# Side-chain changes in a minibinder against a DUF4375 protein

The target is a DUF4375 domain-containing protein from Chitinophaga.

Target sequence: MEEFYDVASEKYKKYLLQVVYNDETYYTVSGSEGSEDETLRLLTDGAGNICLYPDLPSLRKGIAEGVITFDTANLQAWGKDINETDTAYTGVDFSSLMSEQLEADDDPLLYEIYGALGIVTDYAEQQQDAALLSLLDTPIVKEYMDICADLFLWSSDTDSFREDFDFGTFVPVLGQIYTLLTPRLRVV

Starting minibinder: RNLLPTTPEQHFLAYNLVKKFLRENEEEYKEYKRFFFKLLLFEKENFSEKDVEEYAKEVAKKYPEYLIVTFSGVLGEDPNKILVIVLLLKKD

Predicted complex (target, then binder):
Amino acid sequence: MEEFYDVASEKYKKYLLQVVYNDETYYTVSGSEGSEDETLRLLTDGAGNICLYPDLPSLRKGIAEGVITFDTANLQAWGKDINETDTAYTGVDFSSLMSEQLEADDDPLLYEIYGALGIVTDYAEQQQDAALLSLLDTPIVKEYMDICADLFLWSSDTDSFREDFDFGTFVPVLGQIYTLLTPRLRVV
Amino acid sequence: RNLLPTTPEQHFLAYNLVKKFLRENEEEYKEYKRFFFKLLLFEKENFSEKDVEEYAKEVAKKYPEYLIVTFSGVLGEDPNKILVIVLLLKKD
């Protein structure tokens, strides 16, 4: 994997996100409000919907002209500093939450779900969405996040957790999370 | 120092771990309203616990009002690399 450095992200604490949703690729941004508070928030409109843009020029225009729900000055400055050729800081595929067949050894899909749940957690906390938070706080989802932390961040033995993990209980919960999430996605 | 640059993927994996840690230990850390963290990435051959301890002392001097928690381990993506997460927590 090629290493890279993102100067704009470090300067403004704003992170360009590539979002795959309904087999289309969109862009948005997450970020924190300061160097001493790294709680991430998503770019939302006035109704609290996550704004998804078809390309970087559209994202930049939306930031410059739209209602900004957090850290307005820095977000707008970040928007001016990015350009249409910039690479997304990271990505998420929300379709992963609709996976009906999830196997213990499908690491790419496990990773996609892990990333999606992280984004949904930040969004649910930002909005204080009790229904989403309730699903995210279930024991099966918490166990999944533990397994994935060890699997993807640390080099540790996860074989026993993978073998015993109740995917049958987990997959329906993912579907419920997705059902609550999709009305909150605004394609601009 | 002999630190490697970190990647966006490592940053988000570390962020997710910190968020999970704070949620799992809510009773102990609920009074800590603000947090940030520093990442130290080493080639395994250059890793020294002494270097981490010295870094943590430097951070403690710079941020005397913060509680410091460290996490370290061999990276899952590359067993020749060690990541250290230095978490700083502040009460309001």

All structures and binding outcomes described here are computed predictions, not measurements.

## The binder's first helix and its strand contacts

The first candidate makes two changes to the starting binder, F12->M and L83->Y. F12, in the first helix, lies against target Y15, L40, Y89 and T90, while L83, in the third strand, rests on target W154. Together the changes are expected to hurt binding badly, and the start remains the working design. No reliable bound arrangement emerges. Methionine may fill the aromatic site poorly, or tyrosine may crowd W154, but the pair cannot tell us which.

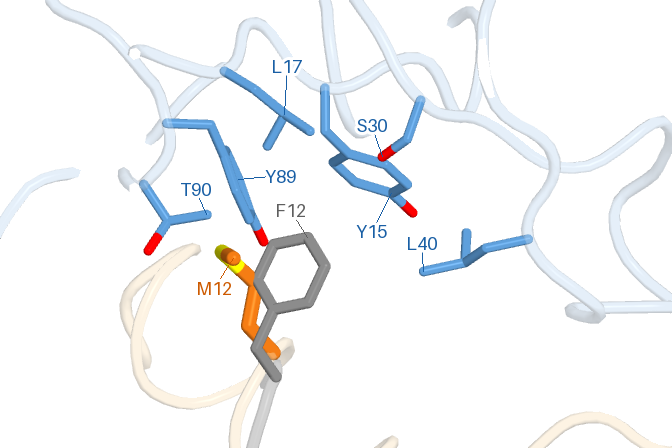
F12->M near target Y15, L40, Y89 and T90, overlaid on the working design's pose, with the old side chain gray, the new one orange and target residues blue. Dashes in these pictures mark polar contacts in a single prediction; only those that persist from model to model count as bonds in the text.

The next candidate, L83->S, alters only the leucine that touches target W154. This is expected to hurt severely. The binder can no longer be placed with confidence, probably because a small polar serine cannot cover the tryptophan ring as leucine does.

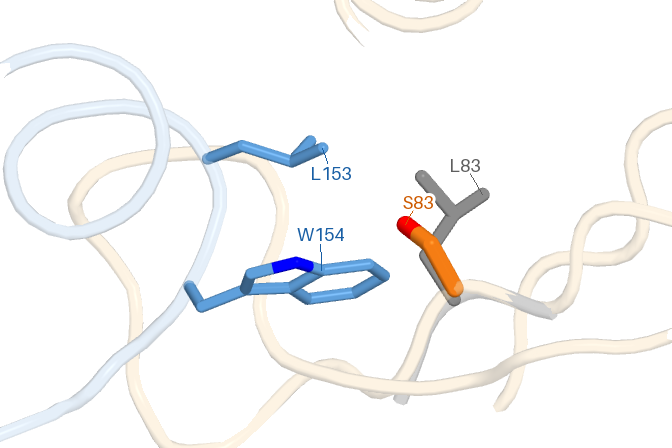
L83->S beside target L153 and W154, overlaid on the working design's pose.

Y15->K replaces a binder tyrosine that lies against target L40 and D122, hydrogen-bonding to D122 and to the backbone of L40. A large loss of binding is predicted, with no dependable pose. Lysine could in principle pair with the aspartate, so the result suggests that charge is no substitute for the ring and its hydroxyl.

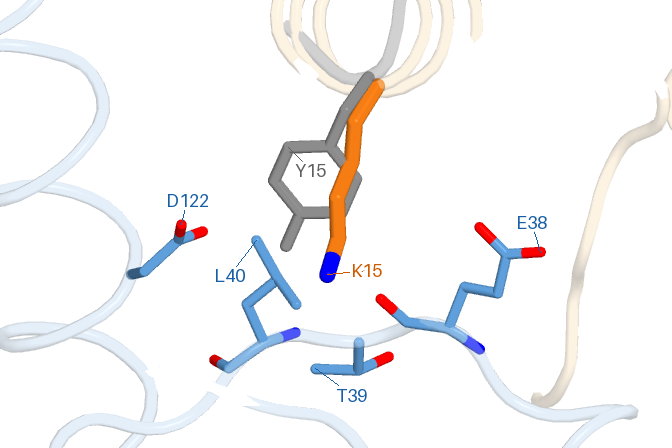
Y15->K with target E38, T39, L40 and D122, overlaid on the working design's pose.

K19->S comes together with L75->V. Binder K19 forms salt bridges with target D122 and E125, whereas loop residue L75 only grazes target L153, W154 and S155. The pair is expected to hurt greatly and leaves the binder's position uncertain. Losing the salt bridges seems the likelier cause, though neither change is tested alone.

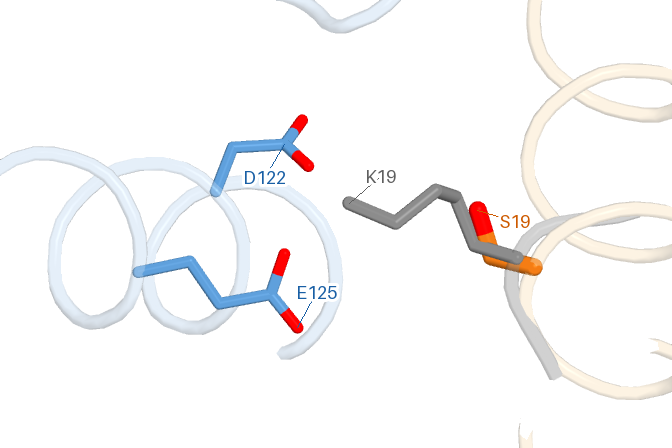
K19->S facing target D122 and E125, overlaid on the working design's pose.

Another candidate combines P8->F and V74->P. Binder P8 sits against target Y89, and V74, in the second strand, touches target S155 and shares a backbone hydrogen bond with it. Predicted binding falls sharply, and no convincing complex forms. Proline lacks an amide hydrogen and tends to distort strands, so it may disrupt that pairing, but the added bulk at position 8 could also be responsible.

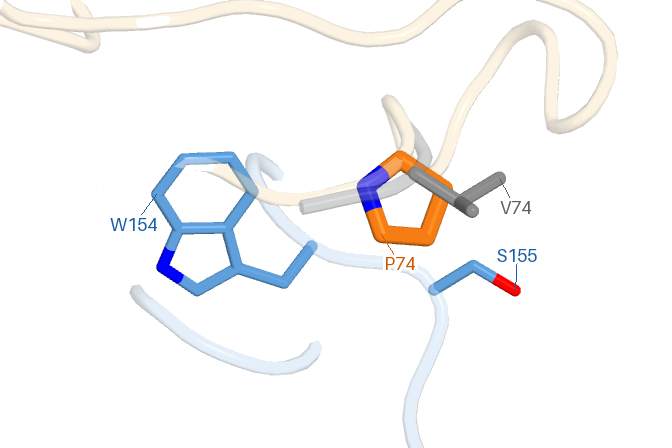
V74->P next to target W154 and S155, overlaid on the working design's pose.

## The binder's N-terminal end

E9->Q removes the charge from a binder glutamate that leans on target Y111 and hydrogen-bonds to it. The change is expected to hurt a great deal. The binder adopts a different pose, in which Q9 merely brushes target Y15 and L40. Since the two side chains are similar in size, the carboxylate may be what secures the bond to Y111.

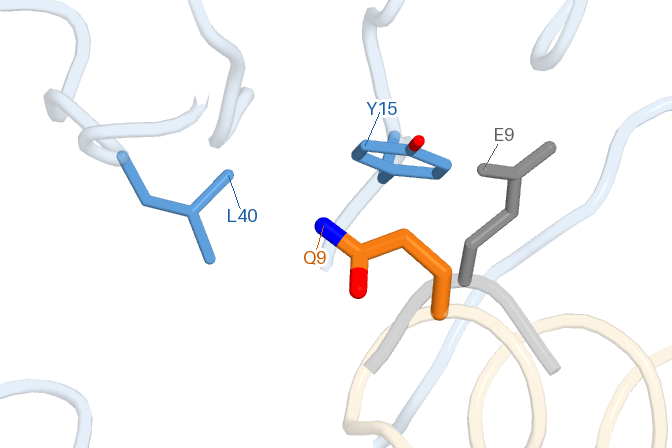
E9->Q with target Y15 and L40, the old binder laid onto the candidate's pose.

E9->L puts a hydrophobic residue in place of the same partner of target Y111. The predicted penalty is again large. L9 finds no lasting contact, the pose shifts, and binder K20 loses its salt bridge to target D146. Both substitutions fit the idea that this site needs a strong hydrogen-bond acceptor.

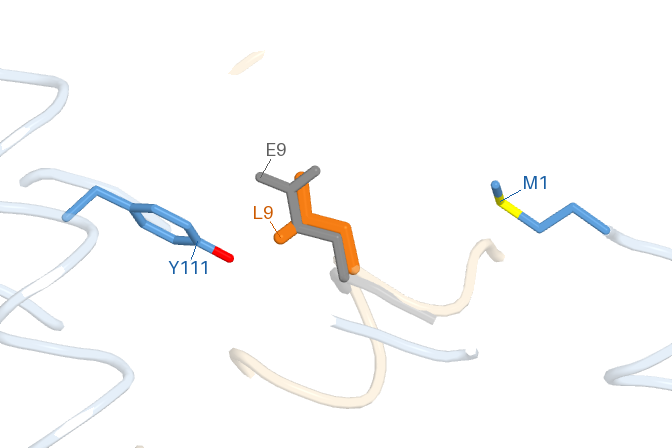
E9->L with target M1 and Y111.

P5->R changes a binder loop residue that has no stable contact with the target. It is expected to hurt heavily, so the working design is still the start. R5 lies against target W154 in a different pose. There is no old contact whose loss explains this, although proline may help shape the loop leading into the helix.

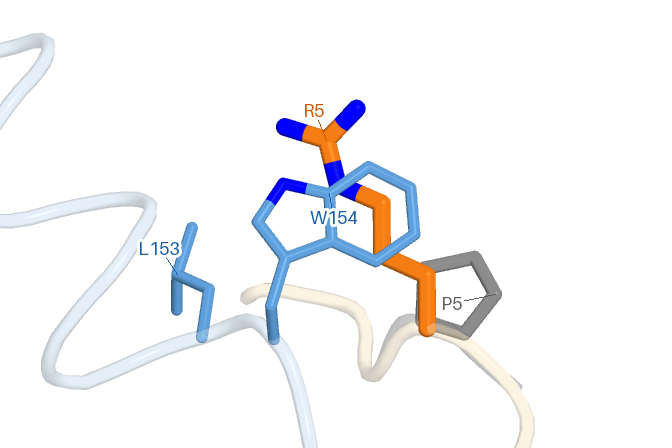
P5->R with target L153 and W154, the old binder laid onto the candidate's pose.

## Around target W154 and E36

L17->Y replaces a leucine in the binder's first helix that nestles against target L153 and W154. This change is expected to help, and it enters the working design. Y17 keeps both contacts and also reaches target A149, while binder H11 gains packing against target Y89. The broad ring probably covers this hydrophobic patch more fully.

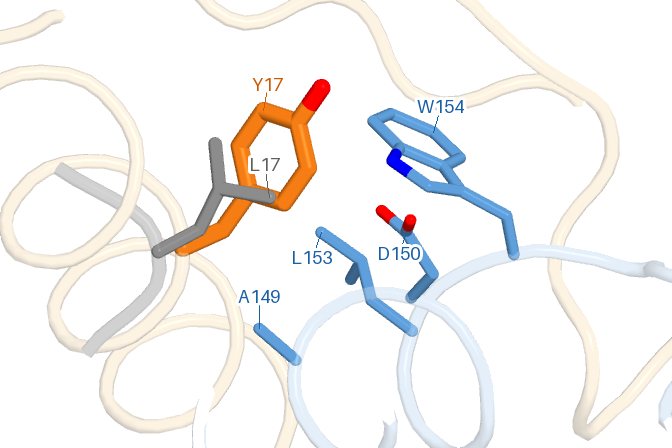
L17->Y among target A149, D150, L153 and W154.

On that background come Y66->W and F71->I. Binder Y66, in a loop, hydrogen-bonds to target E36, and F71, in the second strand, only skims target W154. Predicted binding improves, and both changes are carried forward. W66 rests against E36 without the hydrogen bond, I71 remains at the fringe of W154, and binder R34 loses its contact with target D37. The larger ring may offer useful surface, but the contacts do not clearly explain the gain, and neither change can take the credit alone.

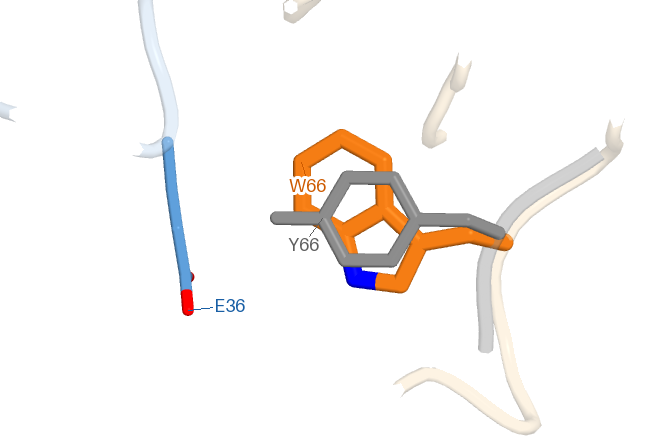
Y66->W beside target E36.

G76->K adds a side chain to a binder loop residue whose contact is a backbone hydrogen bond with target L153. It is expected to help and joins the working design. K76 preserves that bond, lies along target F152, L153 and W154, and hydrogen-bonds to the backbone of target D159. Lysine appears to do two jobs here: its hydrocarbon stem covers nonpolar surface while its amino group reaches a polar partner.

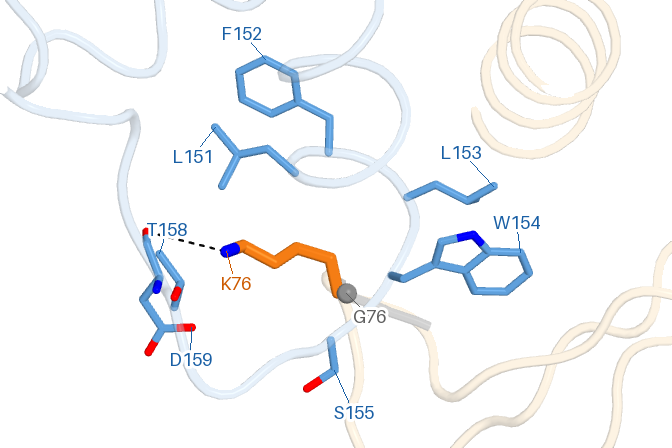
G76->K with target F152, L153, W154 and D159.

Y17->I exchanges the binder tyrosine that covers target A149, L153 and W154 for a branched aliphatic residue. The exchange is expected to hurt, so Y17 stays. I17 touches the same residues. Elsewhere, binder K76 trades packing on target L153 for L151, and binder R34 and L75 pick up target D37 and L153, respectively. The list of partners alone does not explain the loss, but tyrosine outranks both leucine and isoleucine, which suggests that its size or flat shape matters.

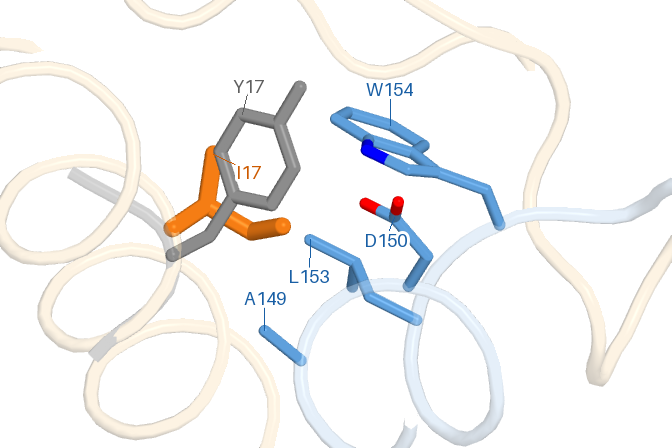
Y17->I among target A149, D150, L153 and W154.

## The target's acidic loop and the surface near D122

F36->Q alters a residue of the binder's first strand that lies over target E36 and E38. It is expected to make little difference and is not kept. Q36 retains only E38. Binder R34 gains a salt bridge to target E36, and binder F12 gives up target L40 while gaining G115 and a backbone hydrogen bond to Y89. Binder E9 and F37 lose packing against target Y111 and E38, respectively. These gains and losses may roughly cancel.

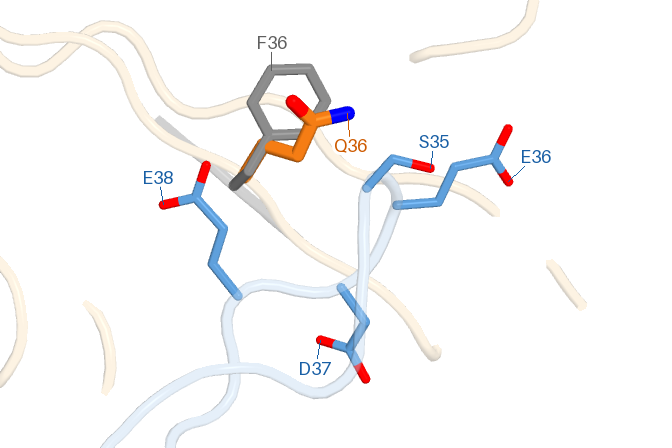
F36->Q alongside target S35, E36, D37 and E38.

N16->Y enlarges a binder helix residue that, in the working design, makes only glancing contact with target Y114 and G118. Predicted binding is about the same, and N16 remains. Y16 settles against target G118 and D122, hydrogen-bonding to D122 and the G118 backbone, while binder K76 loses its bond to target D159. That loss, or the cost of stripping water from polar groups, may offset the new bonds.

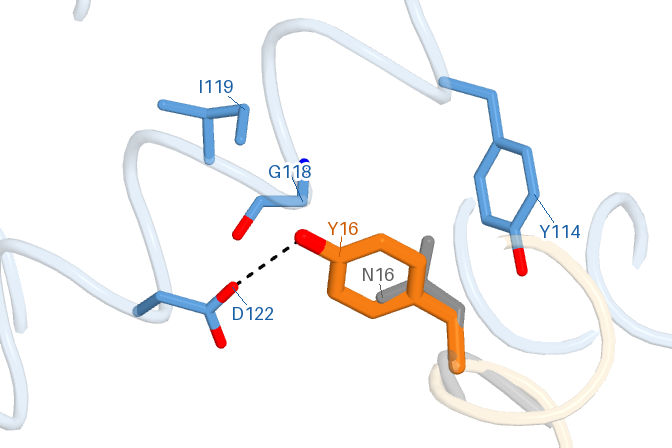
N16->Y with target Y114, G118, I119 and D122.

F12->Y is paired with V74->L. Binder F12 sits among target Y15, L40, Y89 and T90, and V74 has both packing and a backbone bond with target S155. The combination is expected neither to help nor to hurt, and is set aside. Y12 keeps L40 and Y89, and L74 keeps only the backbone bond. Binder Y15 and P79 gain contact with target E38 and S155, respectively, as binder E9 and H11 lose packing. Unlike the earlier candidates at these positions, this one preserves both the ring and the backbone pairing, which may be why it is tolerated.

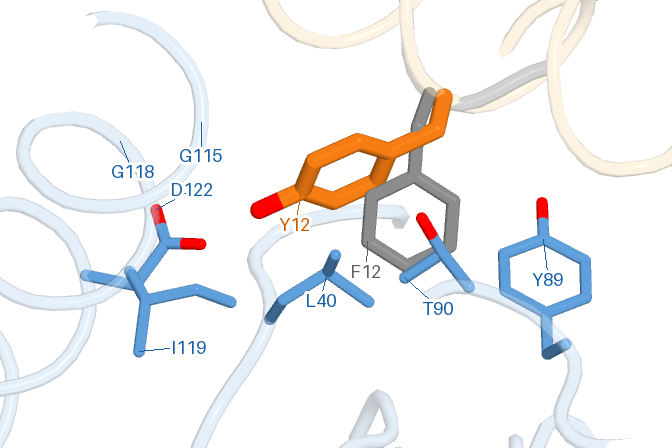
F12->Y with target L40, Y89, T90 and G115.

F35->N replaces a binder strand residue that rests on target E38 and pairs with its backbone. The expected effect is neutral, leaving the working design unchanged. N35 loses the packing but keeps the hydrogen bond, so the backbone probably matters more than the ring here.

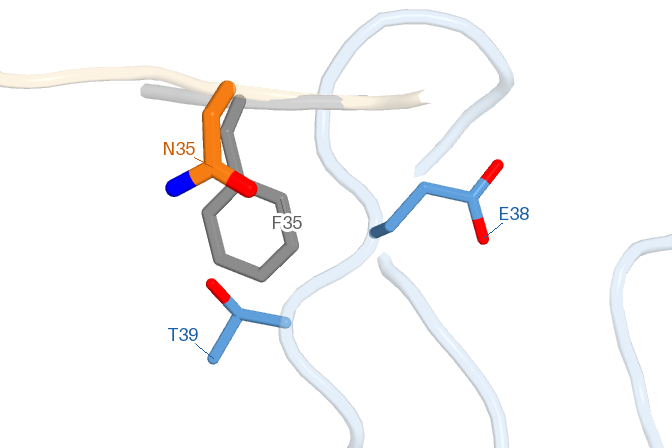
F35->N next to target E38 and T39.

## The interface as a whole

The best design carries L17->Y, Y66->W, F71->I and G76->K. It is predicted to bind far better than the start, with a confidently modelled interface.

Its sequence: RNLLPTTPEQHFLAYNYVKKFLRENEEEYKEYKRFFFKLLLFEKENFSEKDVEEYAKEVAKKYPEWLIVTISGVLKEDPNKILVIVLLLKKD

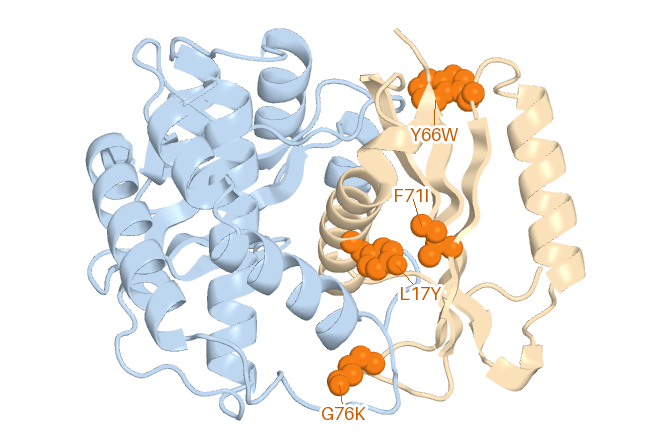
The whole final complex, with the target pale blue, the binder pale orange and side chains that differ from the start as orange spheres.

Around target L153 and W154, the predictions favor generous nonpolar coverage by the binder: tyrosine at 17, leucine at 83, and at 76 a lysine that can also reach the backbone of target D159. Binder W66 and I71 are favored as a pair.

Along the binder's first helix, they favor glutamate at 9 for target Y111 and tyrosine at 15 for target L40 and D122. An aromatic ring at 12 and a positive charge at 19, facing target D122 and E125, also appear to be preferred, although that evidence comes from paired changes. Binder positions 35 and 74 seem to need intact backbone hydrogen bonds more than a particular side chain, and 16 and 36 accept the substitutions tried without benefit.

The predictions argue against a small polar residue at 83, lysine at 15, an aliphatic residue at 17, and giving up E9 or P5. Less certainly, they also disfavor proline in the strand at 74.